# Substitutions in a minibinder against a Mop domain protein

The edge of a β-sheet poses a double chemical problem: its backbone needs hydrogen-bond partners, while the largely nonpolar side chains around it need a complementary surface. The target here, a Mop domain-containing protein from Basilea psittacipulmonis, presented such an edge to a 63-residue minibinder. All structures and binding effects were computed, and none was measured.

Target sequence: MIKNIHHYHDLHILAIDINGLTIYAELNSFAYQNLSVDPDKPTMVFIKAPHVSVMTDLPPFRLSAENQIKGIIKKIETGAVNTLIELLTESGHSLFSVITVGSCETLQLKTGQSVYAVFRANQVVIAQT

Starting binder sequence: MPALSRDDVRRFARALFAAYGIPPEDVTLVFEDDDDDDDDDRTRYLFRLSLYDDPDYFNVFVA

Predicted starting complex, target first:
Amino acid sequence: MIKNIHHYHDLHILAIDINGLTIYAELNSFAYQNLSVDPDKPTMVFIKAPHVSVMTDLPPFRLSAENQIKGIIKKIETGAVNTLIELLTESGHSLFSVITVGSCETLQLKTGQSVYAVFRANQVVIAQT
Amino acid sequence: MPALSRDDVRRFARALFAAYGIPPEDVTLVFEDDDDDDDDDRTRYLFRLSLYDDPDYFNVFVA
Repeated sequence: MIKNIHHYHDLHILAIDINGLTIYAELNSFAYQNLSVDPDKPTMVFIKAPHVSVMTDLPPFRLSAENQIKGIIKKIETGAVNTLIELLTESGHSLFSVITVGSCETLQLKTGQSVYAVFRANQVVIAQT
Repeated sequence: MPALSRDDVRRFARALFAAYGIPPEDVTLVFEDDDDDDDDDRTRYLFRLSLYDDPDYFNVFVA
């Protein structure tokens, strides 16, 4: 359910709770009004896996990406060009990222490794019925 | 508390991807939350969608 909505001029930042997993979504005023967003309605949340970045450590600097979700790499599936990574979040949800094979090797990603999934709130699509 | 069934979420996801021009036969549910406590809490549904053409996987959550 949507647990909070922050209104800032033309932007509306939704904090969406998915049974202990919080995802932030950004809507402009046009989308917010046309959807007639209701915090009490069921909400579907869509995130393209290539939009999810993997960060191997929490750096000493702050990131402007609103979604920073800690997880453990559960599975790595390597294709010819891209790698599909399954992260198991602390809330028990699976979140998938797609990165290049080269990036996966440069970061030396391994199953069992603790990482952060990082993505912008404006890369999240929501739907309510 | 109205619940979205698993079939409802699958139908809505397929309708969304069809609106983006992705045929239903190219939408495959390849992961769902295997927490088998099926109470009325619909926040536990997770979908991952893959296209036959790898990198277009979508995370789908129900809140």

In the starting model, the binder's third strand ran along this edge, with Tyr57, Asn59, Phe61 and Ala63 making backbone hydrogen bonds to target Ala49, Ile47, Val45 and Thr43, respectively. The binder's first helix covered target Met44 and Phe46. Each variant was made from, and compared with, the current lead, meaning the best design up to that point. All substitutions were in the binder.

## Variant 1: leucine in place of Phe31

Leucine in place of Phe31 left predicted affinity about the same. On the first strand, the phenylalanine had rested against target Ser94 and Phe96, whereas leucine reached only Phe96. The serine contact therefore seemed to matter little. The starting design remained the current lead.

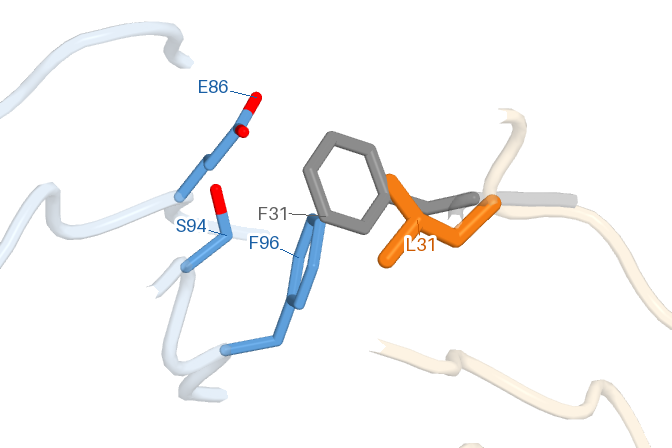
Leucine (orange) in place of Phe31 (gray), with target Glu86, Ser94 and Phe96 in blue. In every panel, a dashed line is a polar contact in that particular model; a bond that most other predictions lack is treated as absent in the text.

## Variant 2: valine in place of Arg42, glycine in place of Asp54

With valine in place of Arg42 and glycine in place of Asp54, the variant scored level with the current lead and was set aside. Both positions lay in loops. Arg42 had no lasting partner, Asp54 only grazed target Asn82, and neither replacement engaged the target.

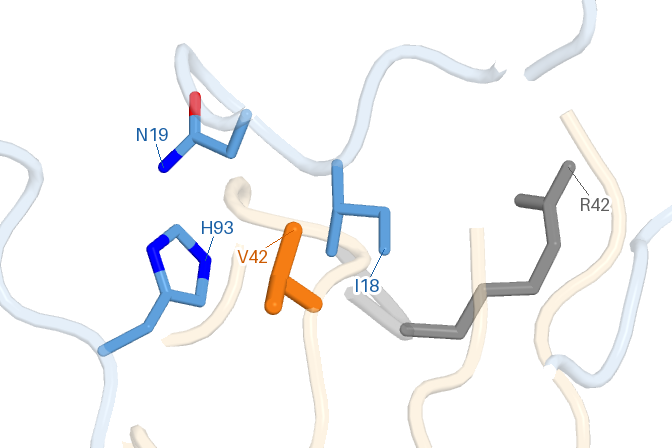
Valine in place of Arg42, with the old binder overlaid on the new pose, near target Ile18, Asn19 and His93.

## Variant 3: glutamine in place of Ala63

Glutamine in place of Ala63 was computed to be neutral and was not kept. This terminal residue held its backbone hydrogen bond to target Thr43 while exchanging contact with target Ile18 for Met1 and Pro42. Elsewhere, binder Asp54 gained a hydrogen bond to target Asn82. The strand's end apparently had room for a longer, polar side chain.

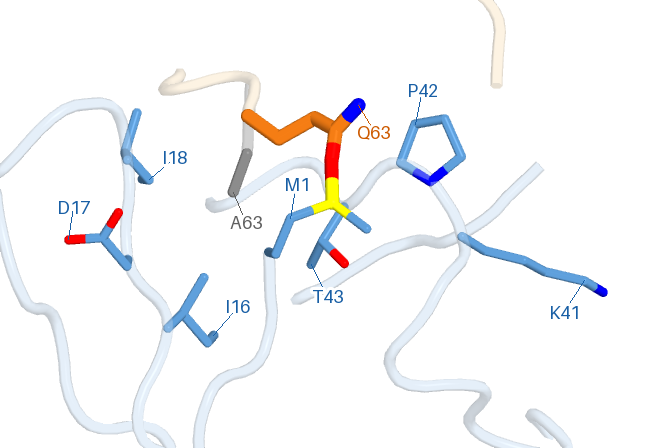
Glutamine in place of Ala63, with target Met1, Ile18, Pro42 and Thr43.

## Variant 4: isoleucine in place of Val9, methionine in place of Ala13, aspartate in place of Phe58

The variant with isoleucine in place of Val9, methionine in place of Ala13 and aspartate in place of Phe58 was predicted to bind worse and was dropped. In the helix, Val9 had touched target Met44, and Ala13 had skimmed Met44 and Phe46. On the third strand, Phe58 had lain against target Lys48.

The new binder could not be placed reliably on the target. Crowding beneath the helix or the loss of an aromatic strand residue might have been responsible, but the substitutions could not be judged separately.

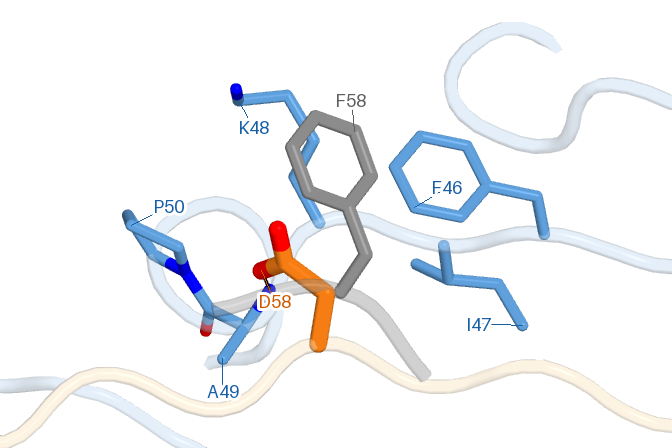
Aspartate in place of Phe58, with target Phe46, Ile47 and Lys48.

## Variant 5: aspartate in place of Thr43, valine in place of Asn59

Predicted affinity held steady with aspartate in place of Thr43 and valine in place of Asn59. The loop aspartate stayed against target Ile18 and added hydrogen bonds to Asn19 and His93. Valine preserved the strand pairing but lacked the amide that had bonded to the backbone of target Ile47 and Phe96. Contact with target Leu95 was also lost, as was packing elsewhere on Ser94 and Ile23. Gains and losses may have cancelled, and neither substitution was retained.

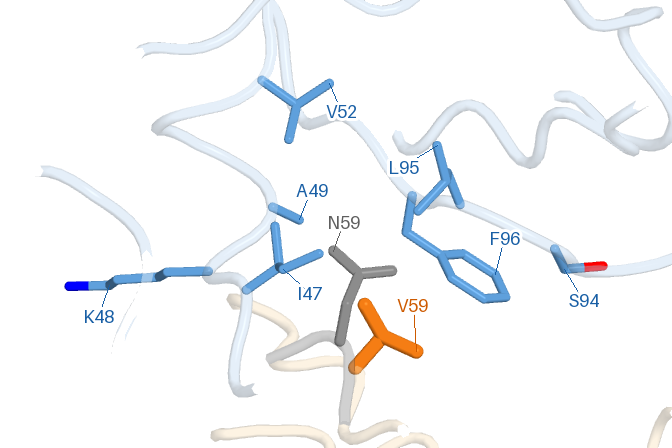
Valine in place of Asn59, with target Ile47, Leu95 and Phe96.

## Variant 6: alanine in place of Pro2, phenylalanine in place of Leu16, tryptophan in place of Phe58

Alanine in place of Pro2, phenylalanine in place of Leu16 and tryptophan in place of Phe58 together increased predicted affinity, and this variant became the current lead. Position 2 only brushed target Pro42, as before. In the helix, Phe16 kept leucine's contact with target Phe46 and extended to Val125. Trp58 spread from target Lys48 onto Phe46 and Ile47, and binder Asp54 gained a hydrogen bond to target Asn82. The larger rings plausibly buried more nonpolar surface, although no single substitution could be credited.

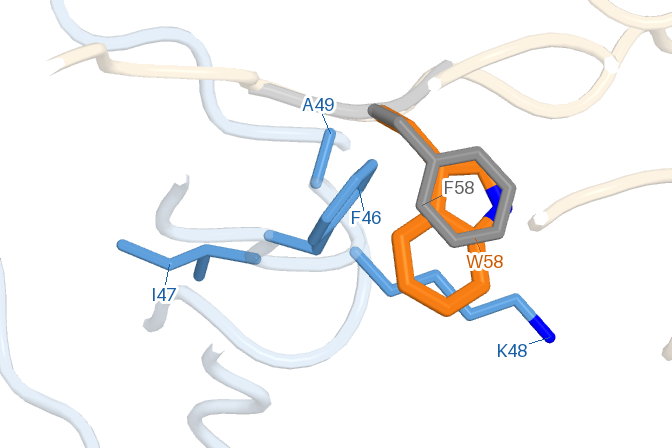
Tryptophan in place of Phe58, with target Phe46, Ile47 and Lys48.

## Variant 7: tyrosine in place of Phe12

Tyrosine in place of Phe12 was expected neither to help nor to hurt, and phenylalanine stayed. Either ring at this helix position lay against target Met44 and Thr129, and the added hydroxyl found no hydrogen-bond partner on the target.

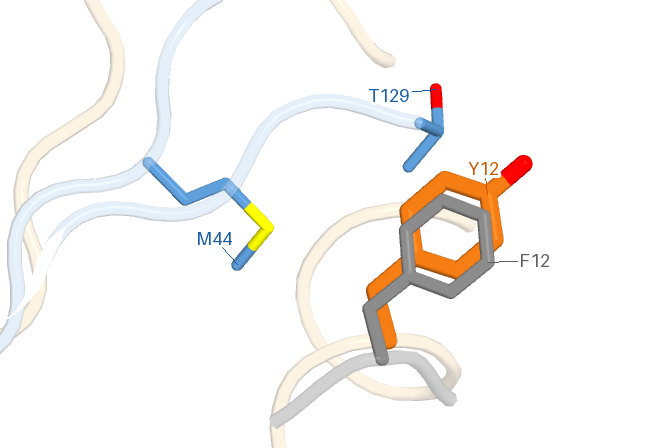
Tyrosine in place of Phe12, with target Met44 and Thr129.

## Variant 8: tryptophan in place of Tyr57

Tryptophan in place of Tyr57 scored on a par with the current lead and was not adopted. Like tyrosine, it paired with the backbone of target Ala49 and covered Leu84 and Val98, suggesting that either ring suited this patch. The binder's Met1 meanwhile lost contact with target Lys41 and Pro42.

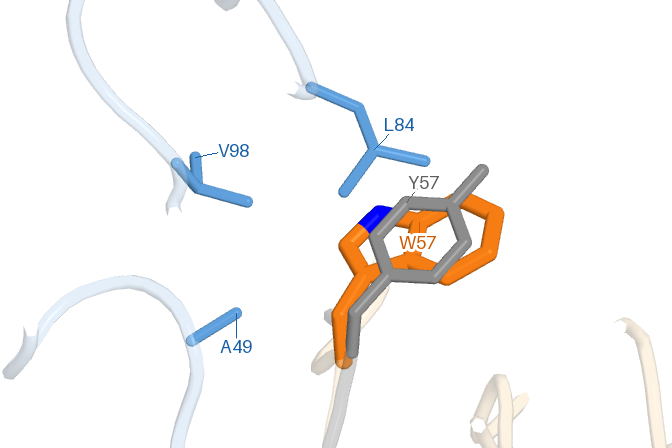
Tryptophan in place of Tyr57, with target Ala49, Leu84 and Val98.

## Variant 9: glutamate in place of Asp54

Glutamate in place of Asp54 made no appreciable difference to predicted binding. The longer side chain kept the charge but gave up the hydrogen bond to target Asn82. That loop bond was probably worth little, as is common where water competes. The current lead was unchanged.

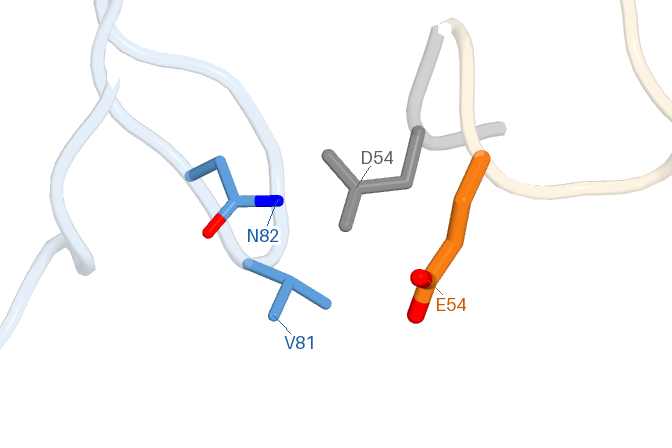
Glutamate in place of Asp54, with target Val81 and Asn82.

## Variant 10: glutamate in place of Phe16, phenylalanine in place of Tyr20

Combining glutamate in place of Phe16 with phenylalanine in place of Tyr20 was computed to be neutral, and neither was kept. Glu16 still touched target Phe46 but traded Val125 for Ala127. Phe20 settled onto target Val125, which the tyrosine had hardly reached, and binder Ala13 and Phe17 gained contact with target Phe46. Neighbouring helix residues may thus have compensated for the missing ring.

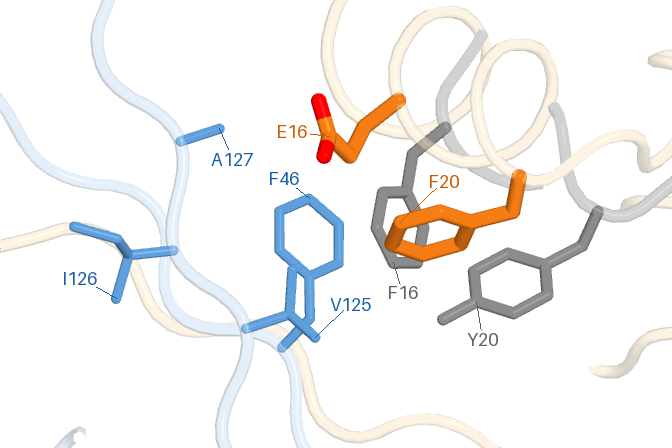
Glutamate in place of Phe16 and phenylalanine in place of Tyr20, with target Phe46, Val125 and Ala127.

## Variant 11: isoleucine in place of Ala13

With isoleucine in place of Ala13, the design was predicted to bind about as well as the current lead, which was retained. The larger helix residue made firmer contact with target Met44. However, binder Leu4 lost that same methionine, and the bond from Asp54 to target Asn82 disappeared. One nonpolar contact seemed merely to have replaced another.

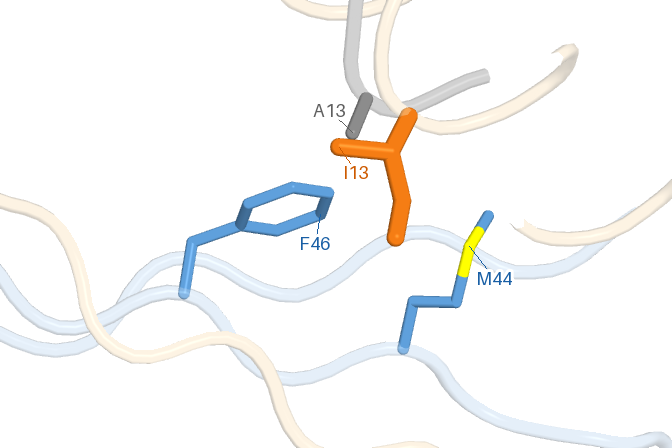
Isoleucine in place of Ala13, with target Met44 and Phe46.

## Variant 12: serine in place of Val60

Serine in place of Val60 was computed to be unfavorable and was discarded. Valine had sat in the middle of the pairing strand, against target Phe46, and with serine no dependable bound arrangement emerged. Valine is nonpolar and favors β-strands, so the small polar replacement may have undermined both the packing and the strand itself.

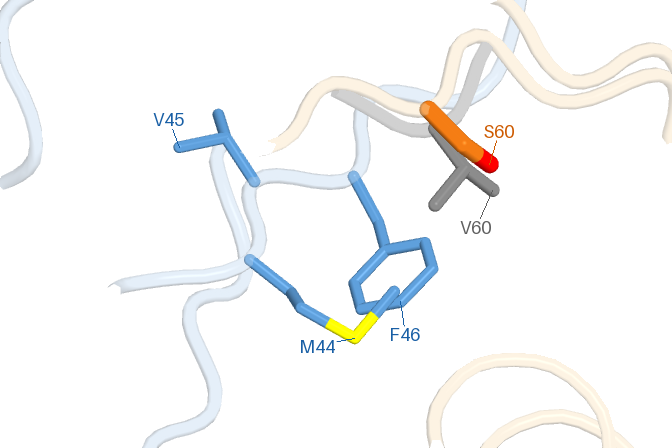
Serine in place of Val60, with target Met44, Val45 and Phe46.

## Variant 13: lysine in place of Arg14, aspartate in place of Arg44

Lysine in place of Arg14 with aspartate in place of Arg44 scored above the current lead, and both were carried forward. Helix position 14 had no persistent target contact in either form. On the second strand, Arg44 had touched target His93 and hydrogen-bonded to the backbone of Gly92. Asp44 lay against target His93 and Ser94 and bonded to the Ser94 backbone instead.

Elsewhere, binder Phe31, Asp54 and Phe61 lost contact with target Ser94, Asn82 and His93, respectively. A shorter hydrogen-bond acceptor may have suited this stretch of backbone, though its effect was not isolated.

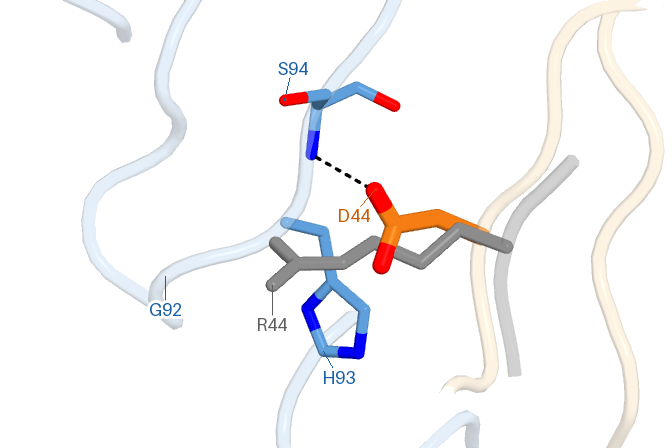
Aspartate in place of Arg44, with target Gly92, His93 and Ser94.

## Variant 14: glutamine in place of Asp44, phenylalanine in place of Trp58

Glutamine in place of Asp44 and phenylalanine in place of Trp58 left predicted affinity essentially unchanged and were not retained. Glutamine reproduced the aspartate's contacts, suggesting that they did not require a negative charge. Phe58 touched only target Lys48, giving up Phe46 and Ile47. Binder Tyr57 lost target Val98, while Phe31 and Phe61 regained target Ser94 and His93, perhaps offsetting those losses.

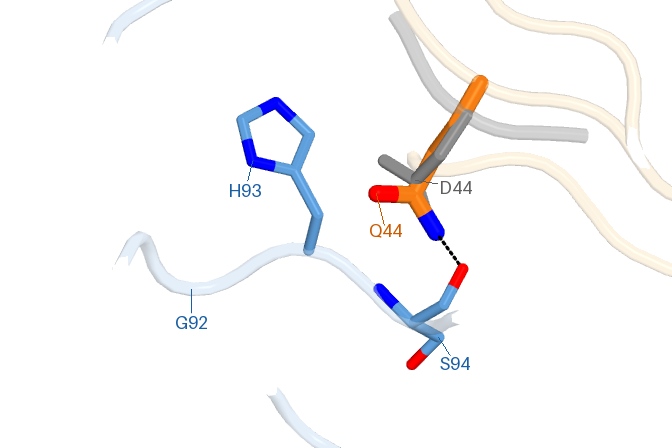
Glutamine in place of Asp44, with target Gly92, His93 and Ser94.

## Variant 15: tyrosine in place of Phe12, on a different background

Tyrosine in place of Phe12, now alongside Lys14 and Asp44, again scored level with the current lead and was left out. The ring met target Met44 and Thr129 as before, with no evident contribution from the hydroxyl.

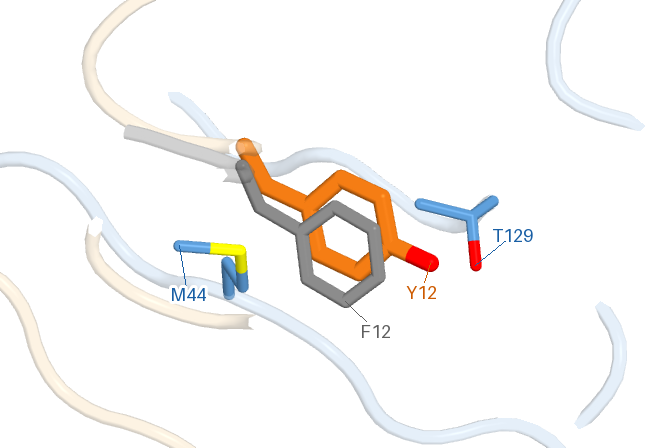
Tyrosine in place of Phe12, beside target Met44 and Thr129.

## Variant 16: valine in place of Phe61

Valine in place of Phe61 had little effect on predicted binding, and phenylalanine was kept. The ring had reached into a nonpolar cluster of target Ile18, Leu21, Ile23, Ile47 and Leu95. Valine touched only Ile18, while preserving the backbone pairing with target Val45. The contacts did not explain why so much packing could be spared.

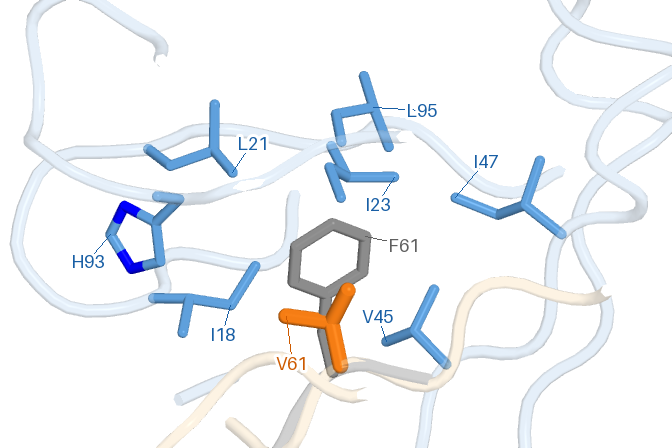
Valine in place of Phe61, with target Ile18, Leu21, Ile23, Val45, Ile47 and Leu95.

## Variant 17: serine in place of Glu32

Serine in place of Glu32 was expected to help, and the variant became the current lead. Neither residue at this first-strand position engaged the target. Binder Phe31 regained target Ser94 as Asp44 stopped packing against it, and binder Leu46 came onto target Leu84. The benefit was presumably indirect, perhaps through an adjustment of the sheet or less repulsion within a very acidic stretch of the binder.

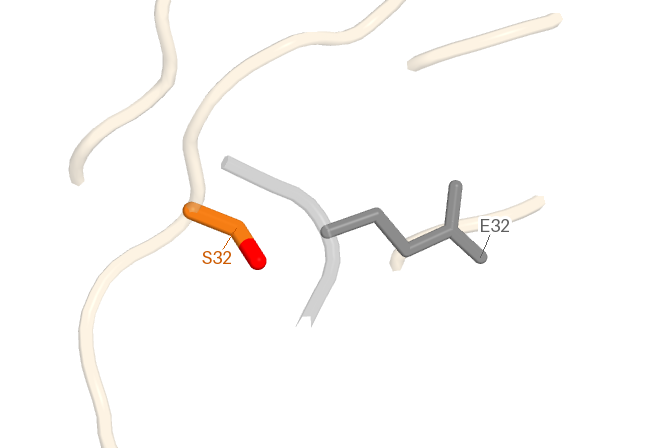
Serine in place of Glu32, with the old binder overlaid on the new pose.

## Variant 18: alanine in place of Arg42

With alanine in place of Arg42, predicted affinity increased, and the substitution was kept. Neither loop residue held on to the target. Nearby, binder Asp44 gained a hydrogen bond to target His93, and binder Thr43 left target Ile18. Valine here had brought no gain in variant 2, on another background and with a second substitution, so charge removal alone was a doubtful explanation. A local rearrangement of the loop was one possibility.

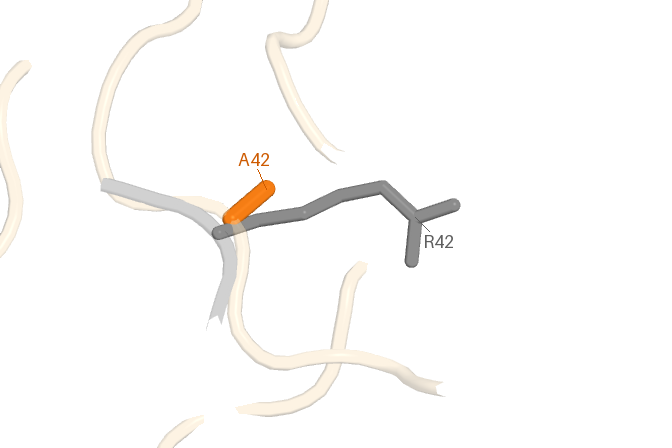
Alanine in place of Arg42 in the binder.

## Variant 19: arginine in place of Tyr57

Arginine in place of Tyr57 scored far below the current lead and was rejected. It kept the backbone bond to target Ala49 and the contact with Leu84 but lost Val98, and binder Asp44 lost its hydrogen bond to target His93. Variant 14 had shed the Val98 contact without a net penalty, so the likelier cause was the exchange of an aromatic ring for a charge beside a nonpolar patch.

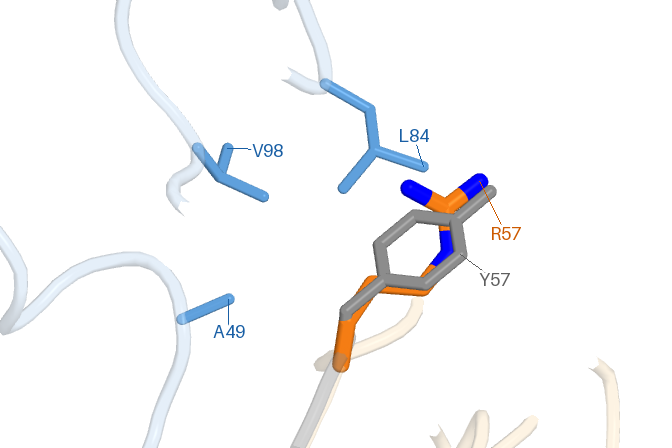
Arginine in place of Tyr57, with target Ala49, Leu84 and Val98.

## The resulting design and what the target favored

Variant 18 was the best design overall and was predicted to bind far better than the start. Its new residues were Ala2, Lys14, Phe16, Ser32, Ala42, Asp44 and Trp58.

Final binder sequence: MAALSRDDVRRFAKAFFAAYGIPPEDVTLVFSDDDDDDDDDATDYLFRLSLYDDPDYWNVFVA

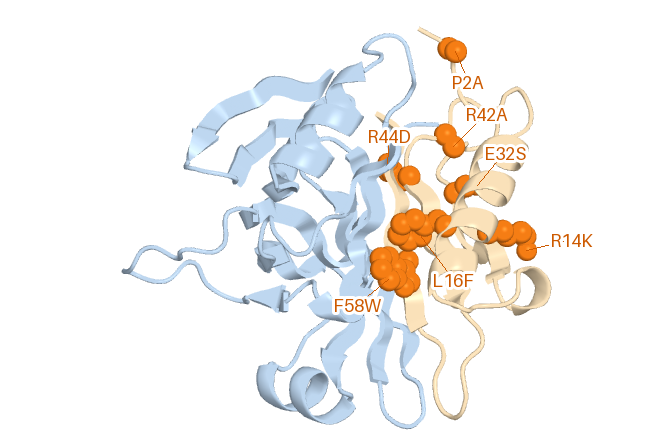
The final complex, with the target in pale blue, the binder in pale orange and side chains that differ from the start as orange spheres.

The predictions favored a binder strand, spanning positions 57 to 63, paired with the target edge from Ala49 to Thr43. The clearest preferences were an aromatic ring at 57, over target Leu84 and Val98, and a nonpolar strand former such as valine at 60, against target Phe46. Either tryptophan or phenylalanine served at 58, beside target Lys48. Positions 59 and 61 tolerated valine, and 63 tolerated glutamine.

Around that strand, the favored design used helix aromatics at 12, 16 and 17 to cover target Met44, Phe46 and Val125, although the ring at 16 was dispensable with phenylalanine at 20. Binder Phe31 and Leu46 covered target Phe96, and a hydrogen-bond acceptor at 44 met target His93 and Ser94. Serine at 32 and alanine at 42 were computed to help without steady contacts of their own.

The predictions argued most strongly against arginine at 57, and also against serine at 60 and the combination of larger residues at 9 and 13 with aspartate at 58. Extra contacts alone did not reliably raise predicted affinity, whereas every variant that lowered it had replaced an aromatic or nonpolar residue of the pairing strand with a polar or charged one.